User: The target is 2-amino-4-hydroxy-6-hydroxymethyldihydropteridine pyrophosphokinase from Idiomarina, and the binder is an 88-residue miniprotein.

Target sequence: MQKYLCSLGSNIEPQSHFPKARAALEALSGNISFSRNIPTRPVNMNTKRDFLNALFIIQTSMSAEQLKQEFNRIEEALGRDRSDPQRSFKDRTIDIDILGKVSDNPKVPDYLTSLLTDLGIAS

Starting binder: QKFKPQKKKVKKGKYELEVEAELVELDGVEQIKMVQRDLKTGKIVTVYEPANEAKLALPYLDKNGKLIGEAQVDLKNNTLSVDLSGLQ

Backbone model:
């Protein structure tokens, strides 16, 4: 069993997409703990969408490669169309990343470090 | 009056859940911490929701993605409820 520290983000209707993303992640094997959700704001960008971010830990027997495949499936199911040549890489319905194994003390984006205490990680 | 820590166990059909909720303060902001345990599989889910709205909907999905229930906290009435009505 490995503990992976991961991030979750959205800037397209995050109030509706975060609950759906959490439900899909909860359906994966292993125990899962989410931090608080925090709003983030685009700096001087031409977007009016709210951003929402969180961290989570998943404890699972899946490899990092298997877990990444599951995350890609969830992103695609929630409206990320990777086959669309006109898709915007700036706007994501849901963005799920593996930051690393908890035991490796992976780097966390500075604006998310306050969430580590929610997960029982010293920061 | 502050929300008191609560635990509710619900069994319906093949599902058996234990849900805990408590009010915690993180960085000066009150949060509801919810821990859901599936007593059949041992799976644990932990989430936080800001305590400025009383409703955290922690959905429970079946293997086909169908919504079968949810847990809700009501801060005004100091209650935790778990509804599995989607199993009908």
């Amino acid at each position: 069993m490995q503990k992976y520290l991961c991030s979750l983000g959205s800037n397209i209707e995050p109030q509706s997409h975060f609950p759906k993303a959490r439900a899909a992640l909860e359906a994966l094997s292993g125990n899962i703990s989410f931090s608080r959700n925090i709003p983030t704001r685009p700096v001087n960008m031409n977007t009016k969408r709210d951003f929402l971010n969180a961290l989570f830990i998943i404890q699972t027997s899946m490899s990092a490669e298997q877990l990444k495949q599951e995350f890609n499936r969830i992103e695609e199911a929630l409206g990320r169309d990777r086959s669309d040549p006109q898709r915007s890489f700036k706007d994501r319905t849901i963005d799920i990343d593996i930051l690393g194994k908890v035991s490796d003390n992976p780097k966390v984006p500075d604006y998310l470090t306050s969430l580590l205490t929610d997960l029982g990680i010293a920061s | 009056q502050k929300f008191k820590p609560q635990k509710k166990k619900v069994k319906k059909g093949k599902y058996e859940l234990e849900v805990e909720a408590e009010l915690v303060e993180l960085d000066g902001v009150e949060q509801i911490k919810m821990v859901q345990r599936d007593l059949k599989t041992g799976k644990i889910v932990t989430v936080y929701e800001p305590a400025n709205e009383a409703k955290l909907a922690l959905p429970y999905l079946d293997k086909n993605g169908k919504l079968i229930g949810e847990a809700q906290v009501d801060l005004k009435n100091n209650t935790l409820s778990v509804d599995l009505s989607g199993l009908q």

Where do they meet?

Advisor: The binder's fourth strand pairs with the target strand running from Asn31 to Phe34. The site also includes a target helix bearing Arg22 and Glu26, and a loop bearing Arg36. Every structure and outcome here is computed, not measured.

User: With the starting binder as baseline, does mutating its valine 45 to alanine improve binding?

Advisor: No, predicted binding is far worse. Val45 rests against target Glu26 and Ile32. Alanine probably leaves that space underfilled, and no reliable complex emerges.

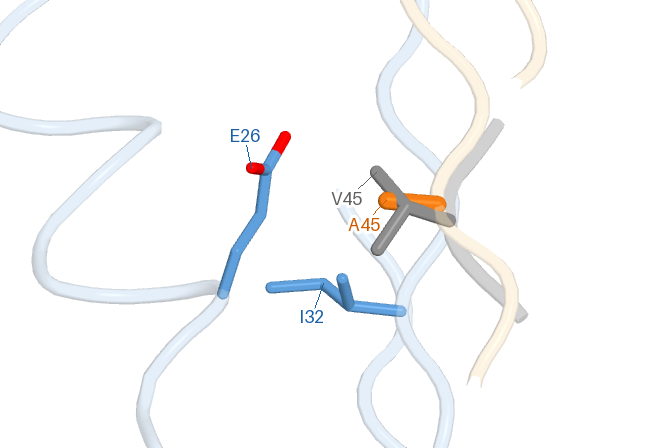
Valine 45 to alanine near Glu26 and Ile32, with the old side chain gray, the new orange and target residues blue. These views use one predicted model apiece and draw its polar contacts as dashes; some don't hold up in repeat predictions, and the text doesn't count them.

User: My colleague thinks valine 47 to proline with tyrosine 48 to valine binds more poorly. Is that true?

Advisor: Yes, the prediction is much poorer, with no dependable placement. Val47 touches target Phe34, while Tyr48 lies against target Ser35, Arg36 and Asp118. Proline may distort the strand and valine covers less surface, but their effects cannot be separated.

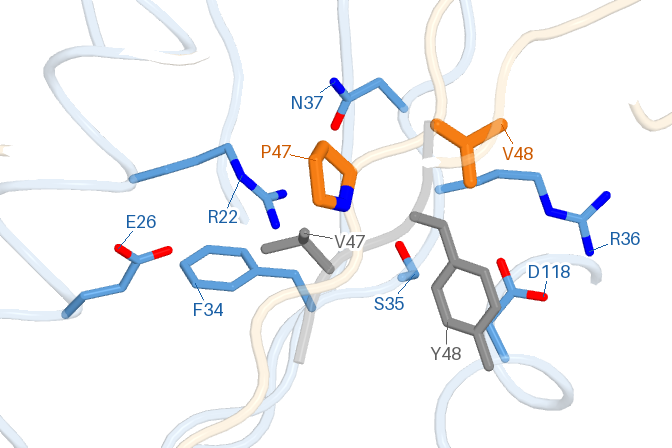
Proline 47 and valine 48 near target Phe34, Ser35, Arg36 and Asp118.

User: Is aspartate 27 to asparagine deleterious?

Advisor: Yes, strongly so in the model, which finds no convincing arrangement. Asp27 forms a salt bridge with target Arg36. Asparagine is similar in shape but neutral, suggesting that the charge matters.

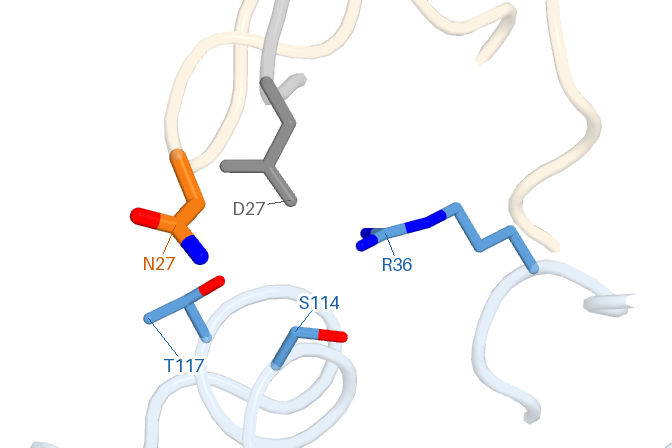
Aspartate 27 to asparagine near target Arg36.

User: Does aspartate 27 to asparagine with valine 45 to asparagine gain or lose affinity?

Advisor: It loses much predicted affinity, and its placement is uncertain. Asn45 puts a polar group beside target Ile32, but the mutation at 27 is damaging enough alone to account for this.

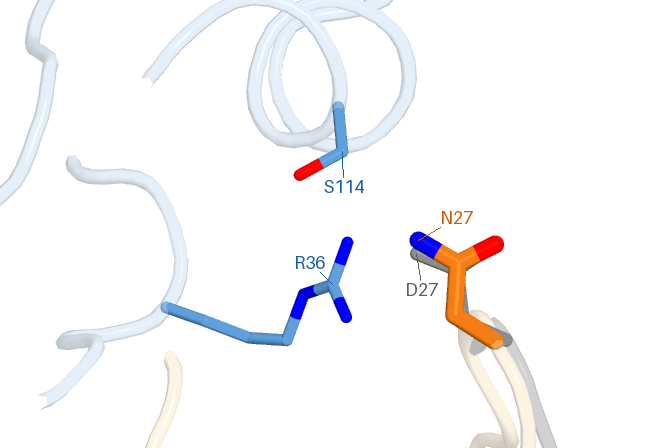
Aspartate 27 to asparagine near target Arg36, overlaid on the baseline pose.

User: After leucine 26 to methionine, lysine 43 to phenylalanine and valine 47 to isoleucine, does the binder attach better?

Advisor: No, it is expected to attach far less well, with no trustworthy pose. Lys43 donates hydrogen bonds to the target backbone at Glu26, Leu28 and Gly30, which phenylalanine's ring cannot do. Altered packing on target Arg36 and Phe34 could also contribute.

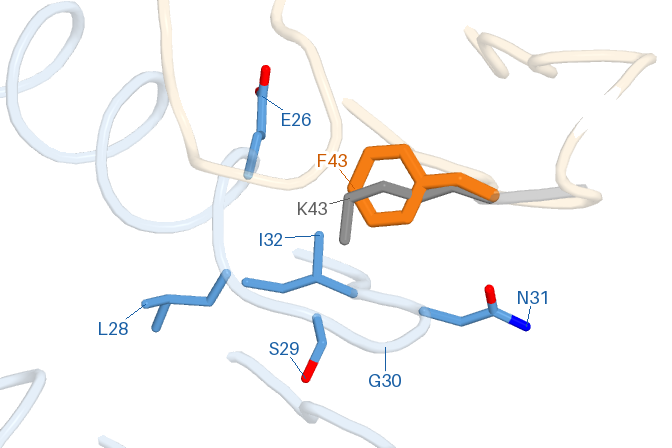
Lysine 43 to phenylalanine near target Glu26, Leu28 and Gly30, overlaid on the baseline pose.

User: Is binding lower or higher after lysine 43 to glutamine?

Advisor: Much lower, by prediction, and no clear complex forms. Glutamine can donate hydrogen bonds, but it is shorter and uncharged, so it probably suits those target backbone carbonyls poorly.

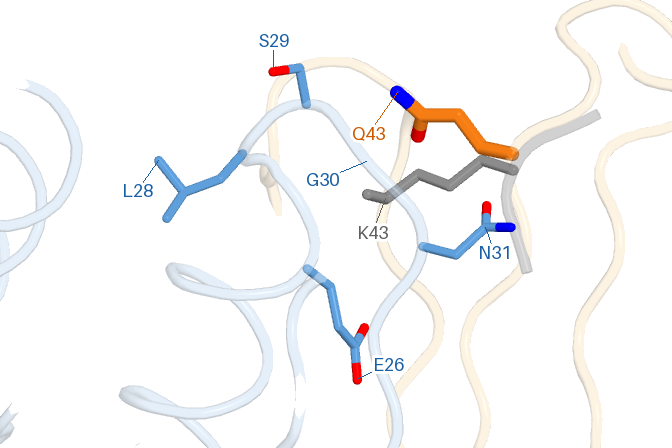
Lysine 43 to glutamine near target Glu26, Leu28 and Gly30, overlaid on the baseline pose.

User: Does the binder bind better with valine 47 to lysine and glutamine 72 to lysine?

Advisor: Yes, predicted binding is better, and this becomes the baseline. Lys47 keeps valine's contact with target Phe34 and adds a salt bridge to target Glu26. That is the likelier cause, since position 72 makes no lasting contact before or after, though neither mutation is tested alone.

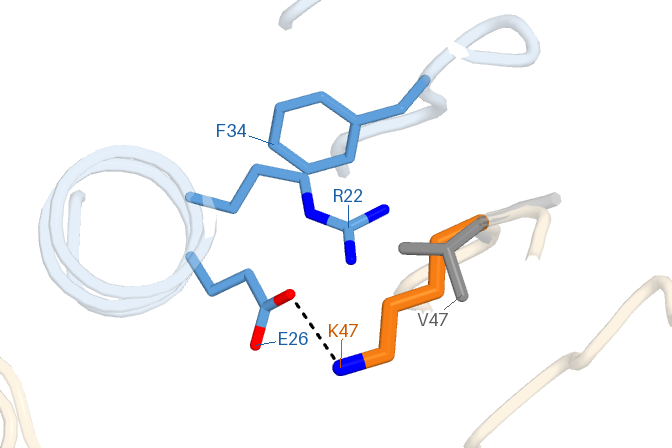
Valine 47 to lysine near target Arg22, Glu26 and Phe34.

User: Is my colleague right that leucine 26 to valine binds more poorly?

Advisor: Yes, far more poorly in the model. Valine still touches target Arg36 but loses leucine's backbone hydrogen bond to it. The binder shifts toward target Asn37 and Pro39, giving up Asp27's salt bridge and part of Lys43's hydrogen bonding. The shorter side chain may seat it less well.

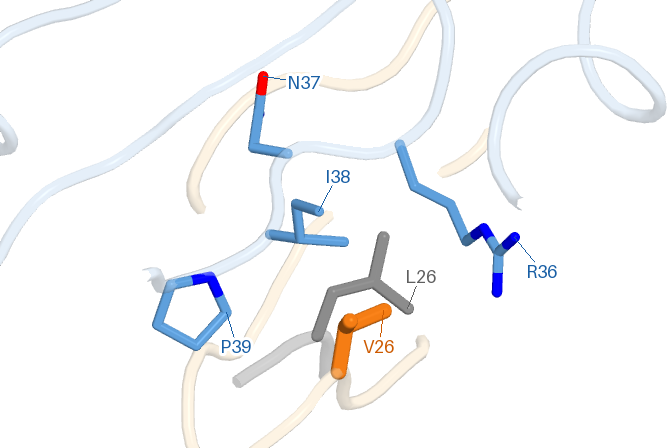
Leucine 26 to valine near target Arg36 and Pro39, with the old binder overlaid on the new pose.

User: Is threonine 46 to isoleucine deleterious?

Advisor: Yes, it is predicted to be very harmful, leaving no credible pose. Thr46 pairs its backbone with target Ile32 and Phe34 and leans on Ser33. A hydrocarbon side chain may be ill-suited beside that polar serine.

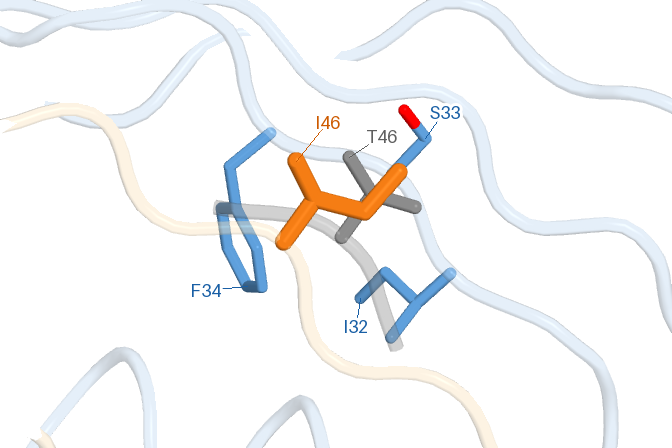
Threonine 46 to isoleucine near target Ile32, Ser33 and Phe34, overlaid on the baseline pose.

User: Does glutamate 49 to leucine with aspartate 62 to alanine gain or lose affinity?

Advisor: Computed affinity falls steeply, and the placement becomes unreliable. Leucine cannot keep Glu49's salt bridge with target Arg22. Asp62 only grazes target Ala23, so the lost bridge is the stronger suspect.

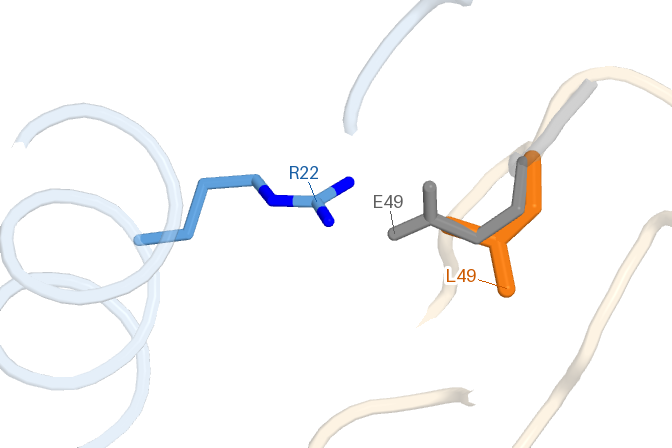
Glutamate 49 to leucine near target Arg22, overlaid on the baseline pose.

User: After threonine 46 to valine, does the binder attach better?

Advisor: No, far less well in the prediction, again without a settled pose. Valine nearly matches threonine's shape, so both substitutions here point to the hydroxyl, although the modelled hydrogen bonds involve only the backbone.

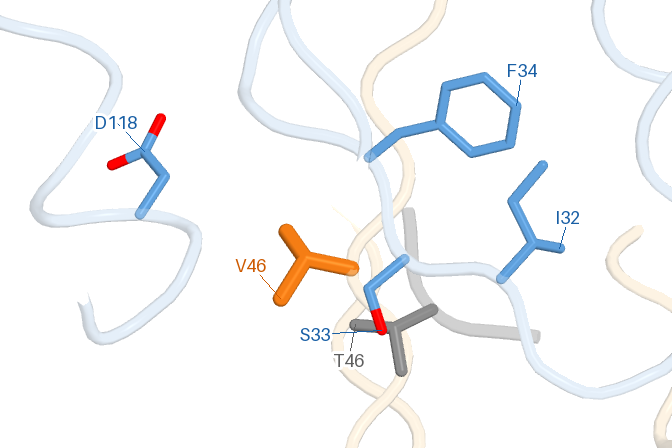
Threonine 46 to valine near target Ile32, Ser33 and Phe34.

User: Is binding lower or higher after leucine 26 to isoleucine, asparagine 52 to aspartate and leucine 67 to isoleucine?

Advisor: Predicted binding is higher, and all three enter the baseline. Ile26 stays against target Arg36 without the backbone hydrogen bond, so that bond seems dispensable. Ile67 newly reaches target Pro19 and Lys20, while position 52 stays clear of the target. Binder Glu49 gains a hydrogen bond to target Asn37, and binder Lys47 and Pro59 settle against target Glu26. No single mutation can be credited.

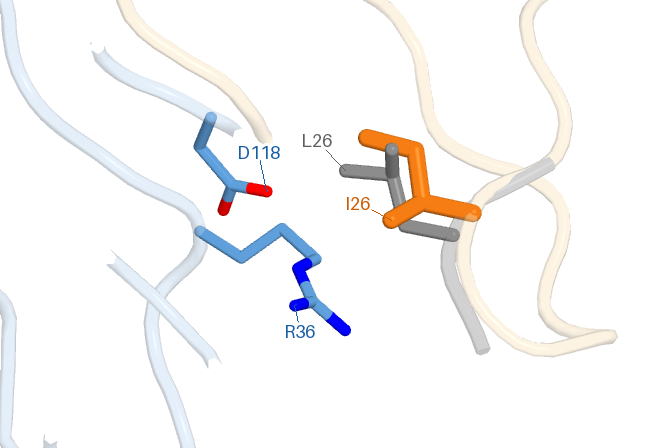
Leucine 26 to isoleucine near target Arg36 and Asp118.

User: Does the binder bind better with leucine 56 to phenylalanine?

Advisor: Yes, modelled binding improves, and Phe56 joins the baseline. Leucine has no persistent target contact and the ring merely brushes target Arg22, so the contacts hardly explain the gain.

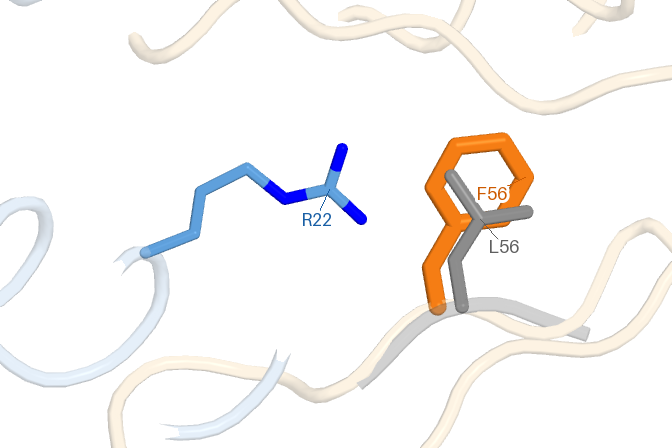
Leucine 56 to phenylalanine near target Arg22.

User: My colleague expects glutamate 49 to proline to bind more poorly. Do you agree?

Advisor: Yes, the predicted loss is large. Proline gives up the salt bridge to target Arg22 and the hydrogen bond to target Asn37, and binder Tyr48 loses its backbone bond to Arg22. Both the missing charge and proline's rigidity may be responsible.

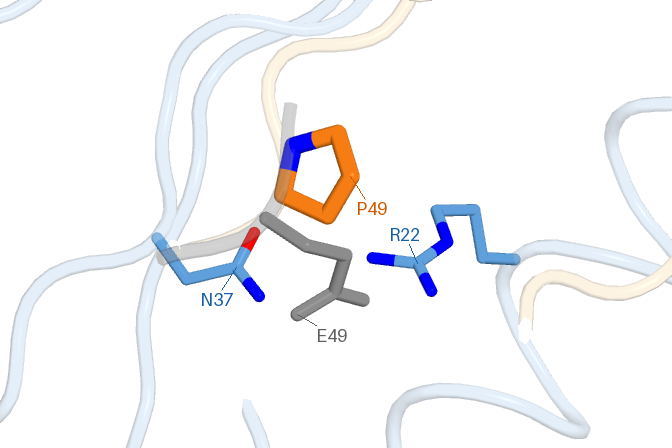
Glutamate 49 to proline near target Arg22 and Asn37.

User: Is lysine 43 to arginine with lysine 47 to glutamine deleterious?

Advisor: Yes, severely, according to the model. Arg43 preserves the hydrogen bonds to the target backbone. Gln47 trades the salt bridge with target Glu26 for a hydrogen bond and stops packing against target Arg22, Glu26 and Phe34. That points to position 47 without clearing arginine.

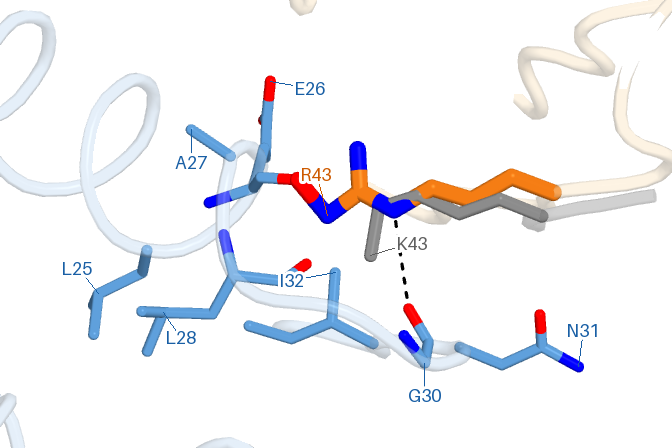
Lysine 43 to arginine near target Glu26, Leu28 and Gly30.

User: Does isoleucine 26 to leucine with lysine 47 to glycine and glutamate 49 to leucine gain or lose affinity?

Advisor: It loses a great deal of expected affinity and has no well-defined pose. Leu26 is tolerated in earlier baselines, so removing the charged partners of target Glu26 and Arg22 is the more plausible cause.

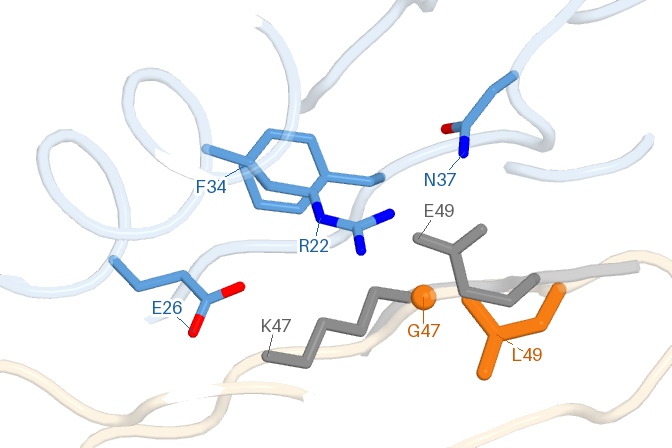
Glycine 47 and leucine 49 near target Arg22, Glu26, Phe34 and Asn37, overlaid on the baseline pose.

User: After isoleucine 67 to leucine, does the binder attach better?

Advisor: Yes, it is predicted to attach better, making this reversion the baseline. Ile67 by now touches target Lys20 and Ala23, whereas leucine makes no stable contact. Binder Pro59 moves from target Glu26 and Ala27 to Pro19, and Lys43 meets target Gly30, while Glu49 releases target Asn37. These exchanges offer no clear explanation, but extra contact evidently need not help.

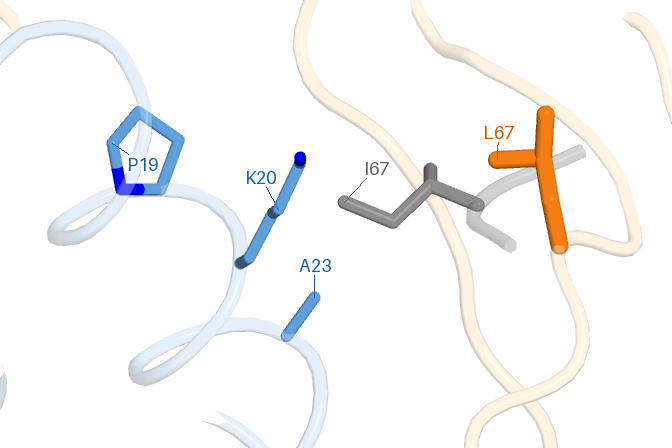
Isoleucine 67 to leucine near target Pro19, Lys20 and Ala23.

User: Is binding lower or higher after glycine 42 to leucine and valine 45 to asparagine?

Advisor: Far lower in the prediction, with no reliable arrangement. Asparagine replaces hydrophobic packing on target Ile32 with a polar group. Gly42 only skims target Asn31, but leucine could strain the backbone there, so either may be at fault.

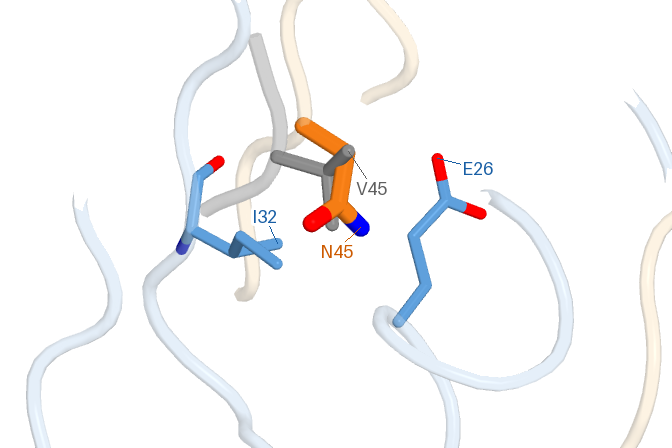
Valine 45 to asparagine near target Glu26 and Ile32.

User: Does the binder bind better with isoleucine 26 to threonine and valine 45 to isoleucine?

Advisor: No, predicted binding is worse. Both positions keep their partners, and binder Tyr48 gains contact with target Asp118, but binder Gln31 leaves target Arg36 and Leu61 leaves target Ala23. A smaller residue at 26 or a larger one at 45 may disturb the fit.

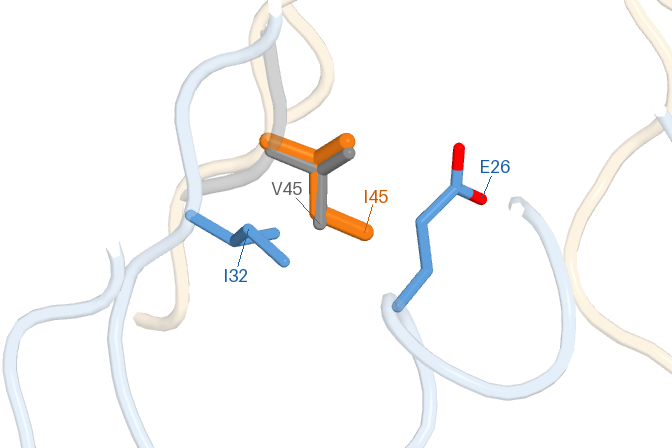
Valine 45 to isoleucine near target Glu26 and Ile32.

User: Which design is best overall?

Advisor: The one carrying Ile26, Lys47, Asp52, Phe56 and Lys72. It is predicted to bind far better than the starting binder, with a confidently modelled interface.

Final binder: QKFKPQKKKVKKGKYELEVEAELVEIDGVEQIKMVQRDLKTGKIVTKYEPADEAKFALPYLDKNGKLIGEAKVDLKNNTLSVDLSGLQ

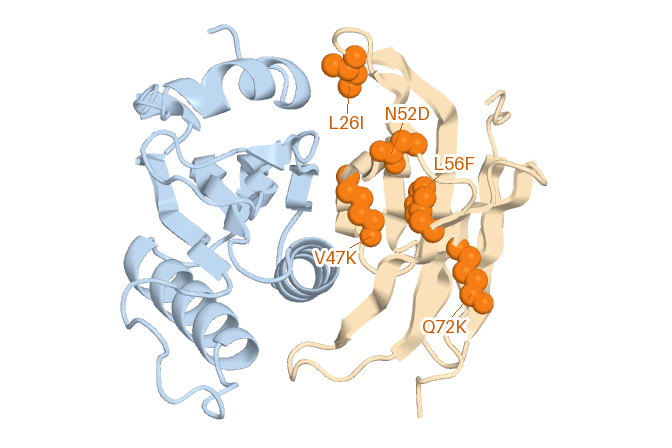
The final complex, with the target pale blue, the binder pale orange and side chains changed from the start as orange spheres.

User: What does this target want from a binder?

Advisor: The predictions favor strand pairing through binder Ile44 and Thr46, with threonine's polar side chain beside target Ser33 and a valine at 45 against target Ile32. Charged residues surround that pairing: binder Lys43 addresses the target backbone at Glu26 and Leu28, Lys47 pairs with target Glu26 while covering Phe34, Glu49 pairs with target Arg22, and Asp27 with target Arg36.

They also favor isoleucine or leucine at binder position 26 and tyrosine at 48 against target Arg36, with binder Pro59 and Leu61 resting on the target helix. Phenylalanine at 56 and leucine at 67 are preferred for less clear reasons. They disfavor neutralizing those charges, shrinking positions 26 or 45, making 46 hydrophobic, and putting proline in the pairing strand.